# Tuning a minibinder's interface with an SMI1/KNR4 family protein

The target is an SMI1/KNR4 family protein from Flavobacterium alkalisoli.

Target sequence: MLEDIIDILKKNNIKPEPLFVEEINRFEKSCGVIFPATYKSFLQEMGKGAGHFMLGSDVFHKDIVDLSEGAKELIEENNLPQLPENAYVFWMHQGYQVAWFICNGNPNPDVYFFTEGEGSKDYVIMGTFTDFLDIQLQMSGLK

Starting minibinder: RSVEYDDRRREQYEQVIEIFRSLAAKNPNVDEEIVEEAEELIEEIAEDGDGEAYALLLQLLIQILQ

A model of the two together, with the target as the first chain:
Amino acid sequence: MLEDIIDILKKNNIKPEPLFVEEINRFEKSCGVIFPATYKSFLQEMGKGAGHFMLGSDVFHKDIVDLSEGAKELIEENNLPQLPENAYVFWMHQGYQVAWFICNGNPNPDVYFFTEGEGSKDYVIMGTFTDFLDIQLQMSGLK
Amino acid sequence: RSVEYDDRRREQYEQVIEIFRSLAAKNPNVDEEIVEEAEELIEEIAEDGDGEAYALLLQLLIQILQ
Repeated sequence: MLEDIIDILKKNNIKPEPLFVEEINRFEKSCGVIFPATYKSFLQEMGKGAGHFMLGSDVFHKDIVDLSEGAKELIEENNLPQLPENAYVFWMHQGYQVAWFICNGNPNPDVYFFTEGEGSKDYVIMGTFTDFLDIQLQMSGLK
Repeated sequence: RSVEYDDRRREQYEQVIEIFRSLAAKNPNVDEEIVEEAEELIEEIAEDGDGEAYALLLQLLIQILQ
């Protein structure tokens, strides 16, 4: 499912740092949602890190345990609707950008993206979770 | 208006602009209408760090990557 991404990391001499299944299960339970299959694969392959892939973003396990407060603040400050209970914030960047998906059984969900900035009033839908990771490969100079 | 256009955002936005232009130059099959729309968004981003224009440019980038 993420095989192309893993191959790219290997070609760039990056060793992904996985979360183990037991850790993923505990994490999922603590979040109160059922993670999409592609997100579970992301955690299982590189949930603890992946070299400089997505450096500067909060997306790996150590960083994402604190995202809910920051995301809530960003959403409230920008007058966005409160996220539904089955929304999961999987990514933030430098406190001014946030991405989430809806945990509704879709294995590769759409990504909702919001950034602060001039003229920015609402979120956009930015393709699927795997599309989001592909953009991040480009931005990390890996693809 | 809670976040000013700063060095961190400028660097990220300029990076995405460079990526889009590089991919468009390499791929002759990219729709001319997409390129024209992207250039308008790039202008808005470069002028004042327009966040909505950046998000829309990312959407166009996804289209040409697929």

All structures and binding outcomes described here come from computation, not from measurement.

## Beside the target's Q138 helix

Trial 1 substitutes L65Y in the binder's third helix, and computed binding goes down relative to the reference, the best design so far, which here is the starting one. L65 rests against target I135 and Q138, whereas tyrosine only grazes Q138. Contacts shift elsewhere too, with binder Q15 leaving target M139 and Q59 leaving target V124. The long, rigid ring probably fits this helical surface less well than leucine.

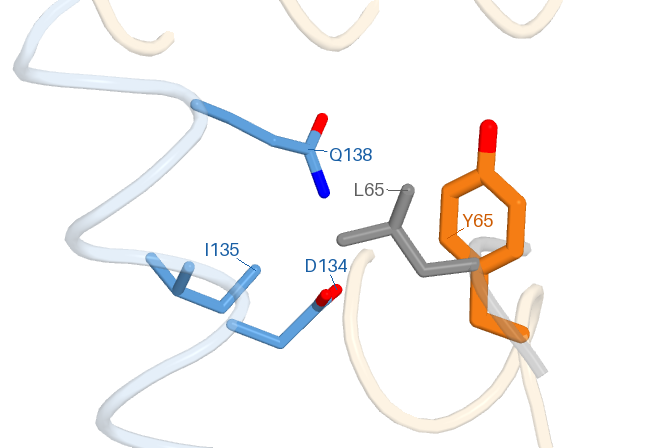
L65Y beside target D134, I135 and Q138, with the old side chain in gray, the new one in orange and target residues in blue. Each close-up shows one of several predicted models, with close polar atoms joined by dashes; some don't hold up in repeat predictions, and the text doesn't count them.

Trial 2 combines S2Y in the binder's N-terminal loop with I19V in its first helix, and predicted binding is sharply reduced. In the reference, S2 has no lasting contact, while I19 lies against target Q138 and M139. The variant cannot be placed reliably on the target, so there are no new contacts to inspect, and neither substitution can be blamed alone.

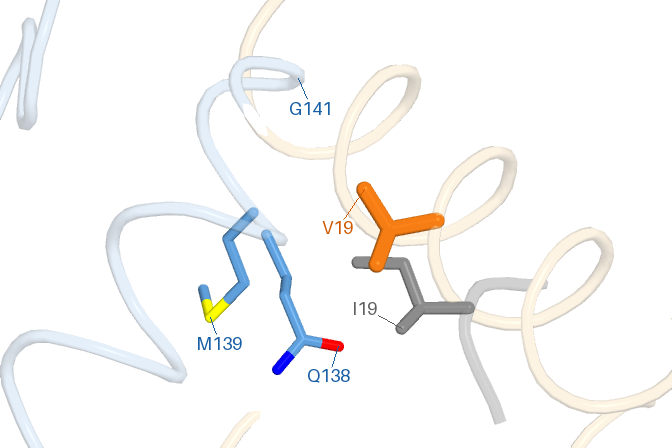
I19V with target Q138, M139 and G141.

## The target's sheet and its surroundings

Trial 3 makes E52G in the binder's third helix, and the modelled interface improves. Glutamate and glycine both merely brush the target loop at E118, G119 and S120, and binder D48 stops packing against E118, so no added contact explains the gain. One plausible reading is that removing a negative charge eases repulsion from this acidic loop. E52G joins the reference.

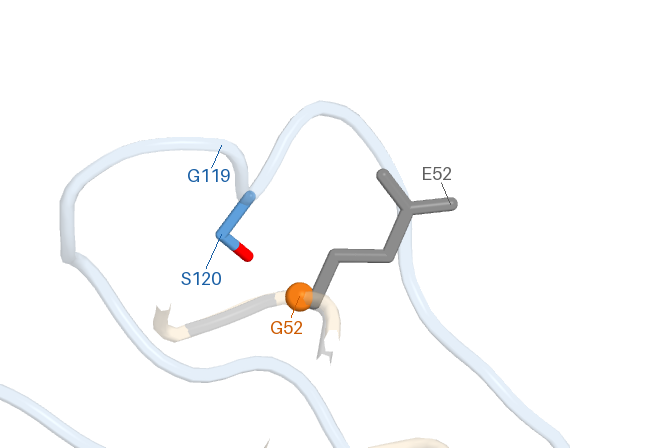
E52G next to target G119 and S120.

Trial 4, R9W in the binder's first helix, gives a poorer predicted binder. Tryptophan leans on target Y96 just as arginine does, but binder Q12 loses its hydrogen bond to that tyrosine. The bulky ring may disturb the polar contacts around it, and it also removes a positive charge from a binder facing an acidic target.

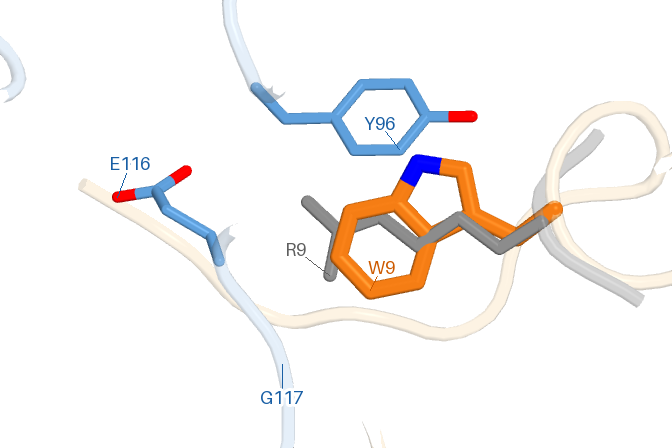
R9W with target Y96, E116 and G117.

Trial 5 pairs G52N with I62F, both in the binder's third helix, and is strongly disfavored by the calculation. No dependable complex emerges. In the reference, G52 scarcely meets the target, whereas I62 nestles against target M126, D131 and I135. Crowding by phenylalanine is a reasonable suspicion, though the two substitutions are not separated.

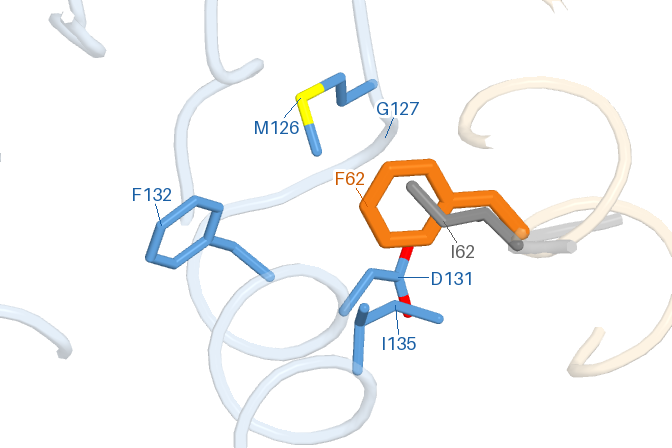
I62F among target M126, G127, D131, F132 and I135.

With A55H in trial 6, computed binding goes down steeply. A55, in the binder's third helix, sets its methyl group against target F113 and V124, and the histidine variant has no trustworthy binding position. The helix probably lies too close to the target's sheet here to admit a larger, polar ring.

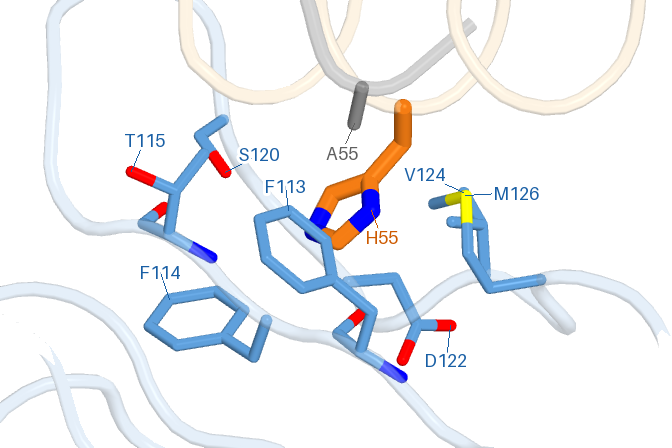
A55H laid onto the earlier design's pose, with target F113, T115, V124, M126 and nearby residues.

Trial 7 combines G52A with I62F, and the modelled interface deteriorates badly. Again the binder's position is uncertain. Swapping asparagine for the small, helix-friendly alanine at 52 does not rescue the pair, which strengthens the suspicion that phenylalanine is too large for the space by target M126 and I135. I62F is still not tested alone, however.

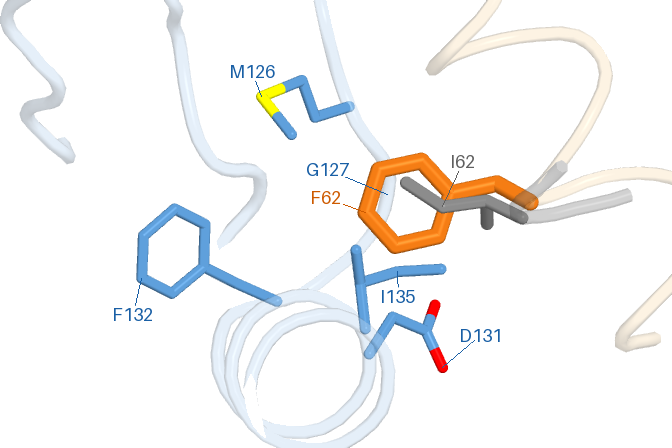
I62F, from the variant with G52A, beside target M126, G127, D131, F132 and I135.

Trial 8 makes I19F in the binder's first helix and yields a much poorer predicted binder. The contacts of I19 with target Q138 and M139 give way to a complex too uncertain to interpret. An aromatic ring likely needs more room than exists between these helices.

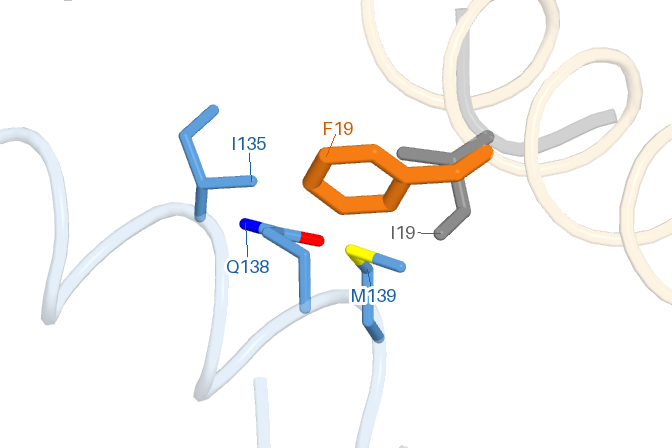
I19F laid onto the earlier design's pose, near target I135, Q138 and M139.

Trial 9 brings G52L and Y54F into the binder's third helix, and predicted binding is essentially unchanged. Leucine skims the same target loop as glycine and also reaches V124. Phenylalanine keeps tyrosine's light contact with target Q97 and F113, while trading M139 for T115. Unless the effects cancel, position 52 has room for a larger neutral side chain, and the hydroxyl at 54 is dispensable in this design. Neither substitution is kept.

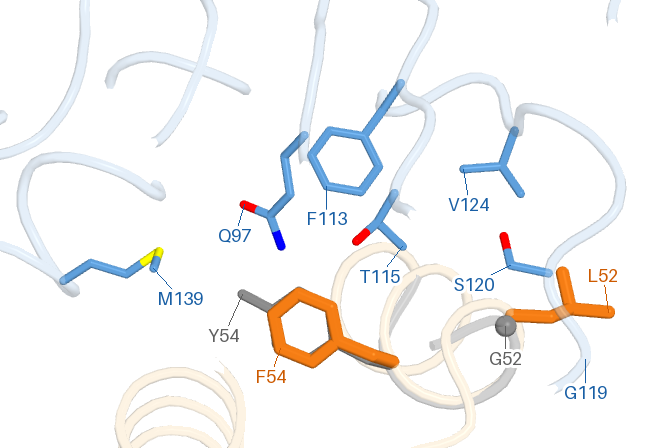
G52L and Y54F with target Q97, F113, T115, G119, S120, V124 and M139.

Trial 10, G51A in the binder's third helix, is favored by the calculation. The backbone hydrogen bond to target E118 survives, and the new methyl group settles against target G117. Because glycine has no side chain, even alanine can reach the target's backbone there. Alanine also generally stabilizes helices, so both effects may contribute. G51A is carried forward.

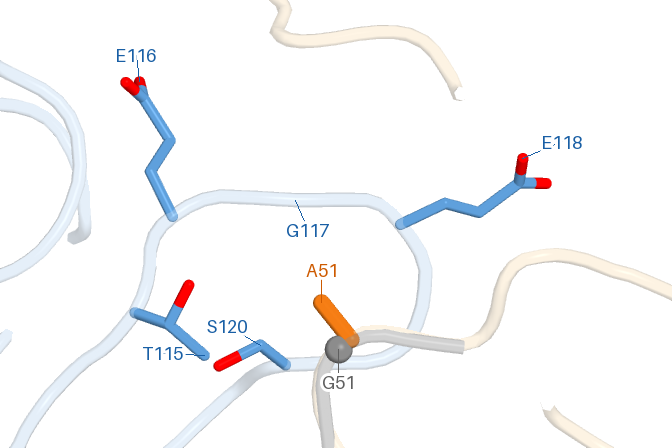
G51A beside target T115, E116, G117, E118 and S120.

## Around target H93, Q97 and Q138

After R8E in trial 11, computed binding stays about level. In the binder's first helix, R8 hydrogen-bonds to target Q94, whereas glutamate bonds to H93 and Y96. Even a charge reversal is tolerated, perhaps because one set of polar contacts compensates for the other. The reference keeps R8.

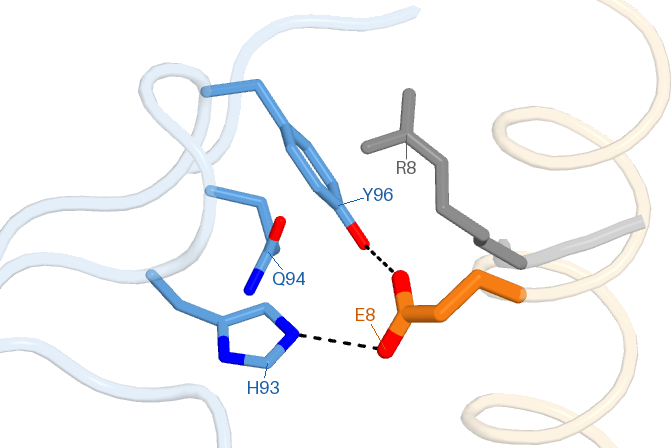
R8E with target H93, Q94 and Y96.

Trial 12 makes Y54M, and predicted binding is greatly reduced. Binder Y54 makes only glancing contact with target Q97, F113 and M139, yet with methionine the binder finds no convincing placement. Those light contacts do not explain so large a loss. Given the tolerance for phenylalanine in trial 9, a flat ring may be needed to shape the interface or support the binder's fold.

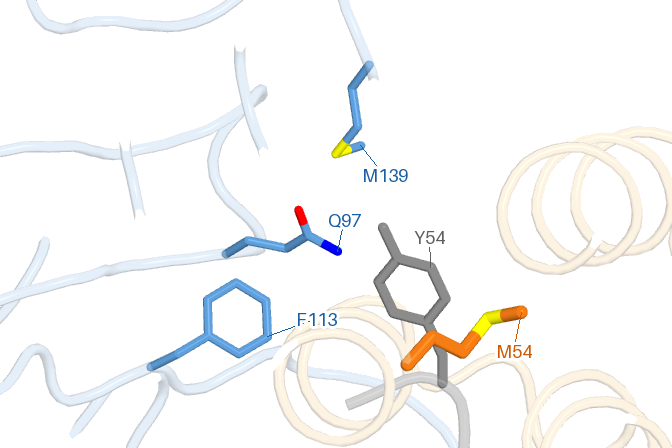
Y54M laid onto the earlier design's pose, with target Q97, F113 and M139.

Trial 13 joins L23I in the binder's first helix with Y54L, and the result is a far poorer predicted binder. In the reference, L23 only grazes target Q138, and the variant gives no reliable complex for comparison. The loss fits a need for an aromatic residue at 54, although L23I could contribute.

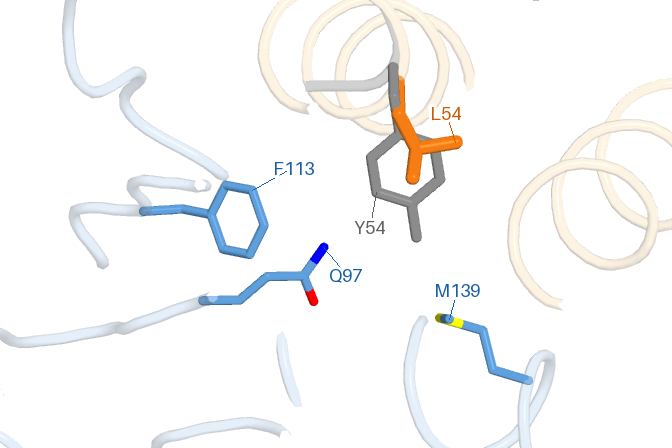
Y54L laid onto the earlier design's pose, with target Q97, F113 and M139.

Trial 14 substitutes L23F, and the modelled interface is neither better nor worse. Phenylalanine gives up the faint contact with target Q138. Along the binder's third helix, packing on target F113 and V124 decreases while packing on M126, D131 and I135 increases. These shifts seem to balance, and L23 stays.

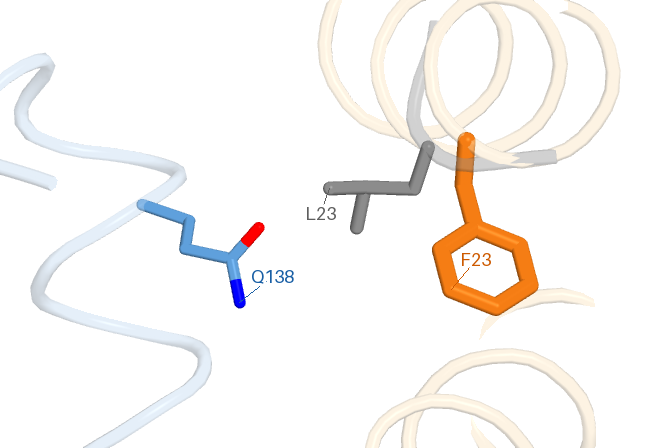
L23F near target Q138.

Trial 15 combines Q12D in the binder's first helix with D48H in its second, and computed binding goes up. Q12 hydrogen-bonds to target Y96 and Q97 and touches M139. The shorter aspartate keeps the Y96 bond and turns to H93, both bonding to it and packing against it. Binder Y54 now packs on and hydrogen-bonds to target Q97, although A55 loses target V124.

H48 has no lasting target contact, but it removes a negative charge that lay near target E118. The gain could come from the rearranged hydrogen bonds, reduced repulsion or both. Both substitutions enter the reference.

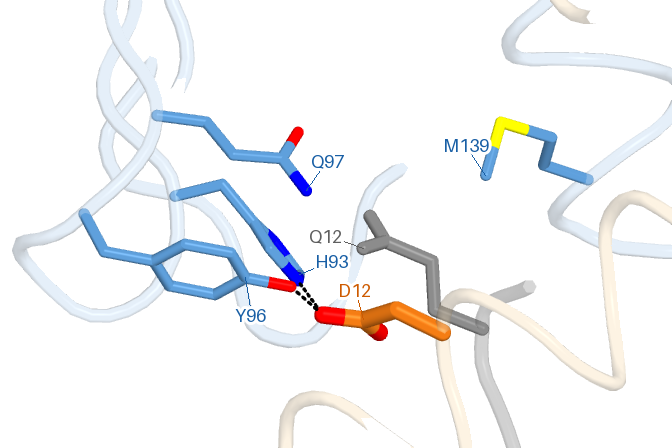
Q12D with target H93, Y96, Q97 and M139.

## The binder's termini and helices

Trial 16 makes S2K, E4A, I19V and Q66R together, and predicted binding is improved. At the binder's N-terminus, positions 2 and 4 previously have no lasting contacts. K2 now brushes target Q94 and G95, while A4 lies against Q94 and shares a backbone hydrogen bond with it. Binder R1 also settles onto target G70 and L74 and forms a salt bridge with E77. At the C-terminus, R66 turns a hydrogen bond with target D131 into a salt bridge.

V19 retains the packing on target Q138 and M139, so valine is acceptable here, and the loss in trial 2 may reflect S2Y or the different background. Added positive charge should suit this acidic target, but no single substitution can take the credit. All four are carried forward.

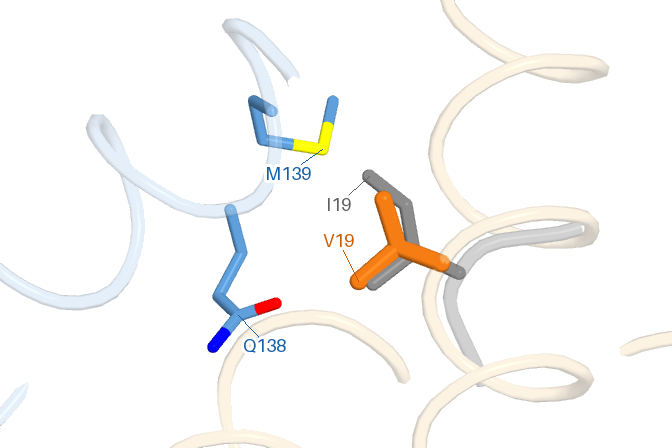
I19V against target Q138 and M139.

Trial 17, E36A in the binder's second helix, makes no real difference to computed binding. Neither side chain has a stable contact with the target, though binder L61 loses its packing on target I135. Removing a negative charge this far from the interface appears to offer little, and E36 remains.

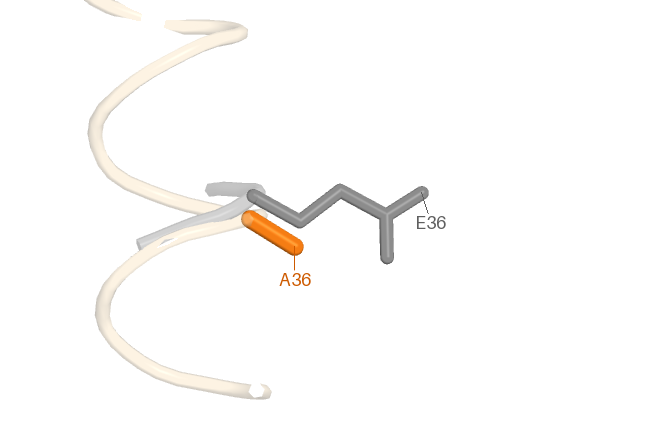
E36A, with no target residue close enough to be drawn.

Trial 18 makes I62V, and predicted binding is about the same. Valine still meets target M126, D131 and I135, while binder L58 loses contact with target M139. The site seems to accept a slightly smaller branched side chain without benefiting from it, so the reference keeps I62.

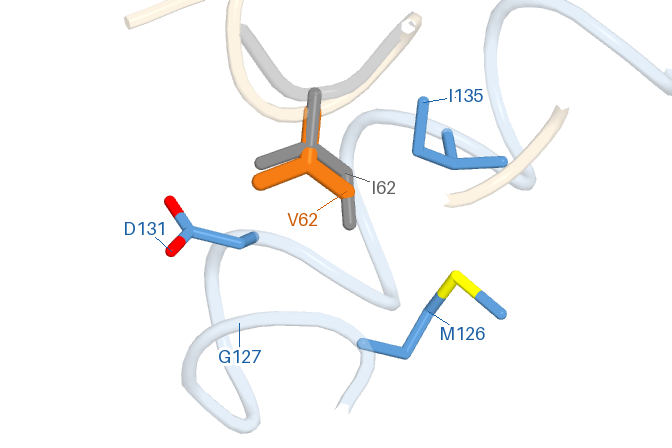
I62V with target M126, G127, D131 and I135.

## What the target wants from a binder

The best design is that of trial 16, a far better predicted binder than the start, with a confidently modelled interface. It carries S2K, E4A, Q12D, I19V, D48H, G51A, E52G and Q66R.

Final minibinder: RKVAYDDRRREDYEQVIEVFRSLAAKNPNVDEEIVEEAEELIEEIAEHGDAGAYALLLQLLIQILR

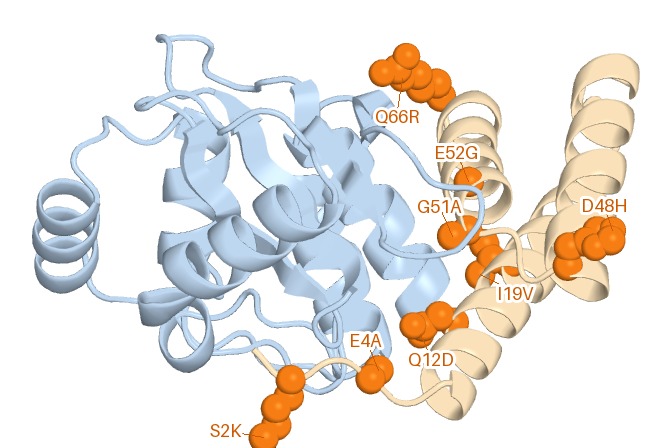
The final complex, with the target in pale blue, the binder in pale orange and side chains that differ from the start as orange spheres.

The predictions favor a closely fitted nonpolar center. Binder A55, L58, L61, I62 and L65 cover target F113, M126 and I135, while V16 and V19 meet M139. The favored side chains are alanine at 51 and 55, isoleucine or valine at 19 and 62, leucine at 65, and an aromatic ring at 54, where tyrosine can also bond to target Q97.

Around that center, the favored design has polar partners matched to the target. Binder D12 bonds to target H93 and Y96, and the backbones of A4 and A51 bond to Q94 and E118. Arginines meet acidic residues: binder R1 pairs with target E73, E77 and E116, R9 with E116, and R66 with D131. Several of these features arrive together, so their separate worth is uncertain.

The calculations argue against bulky rings at binder positions 9, 19, 55, 65 and probably 62, against losing the ring at 54, and against acidic side chains near the target's E118 loop, at 52 and perhaps 48.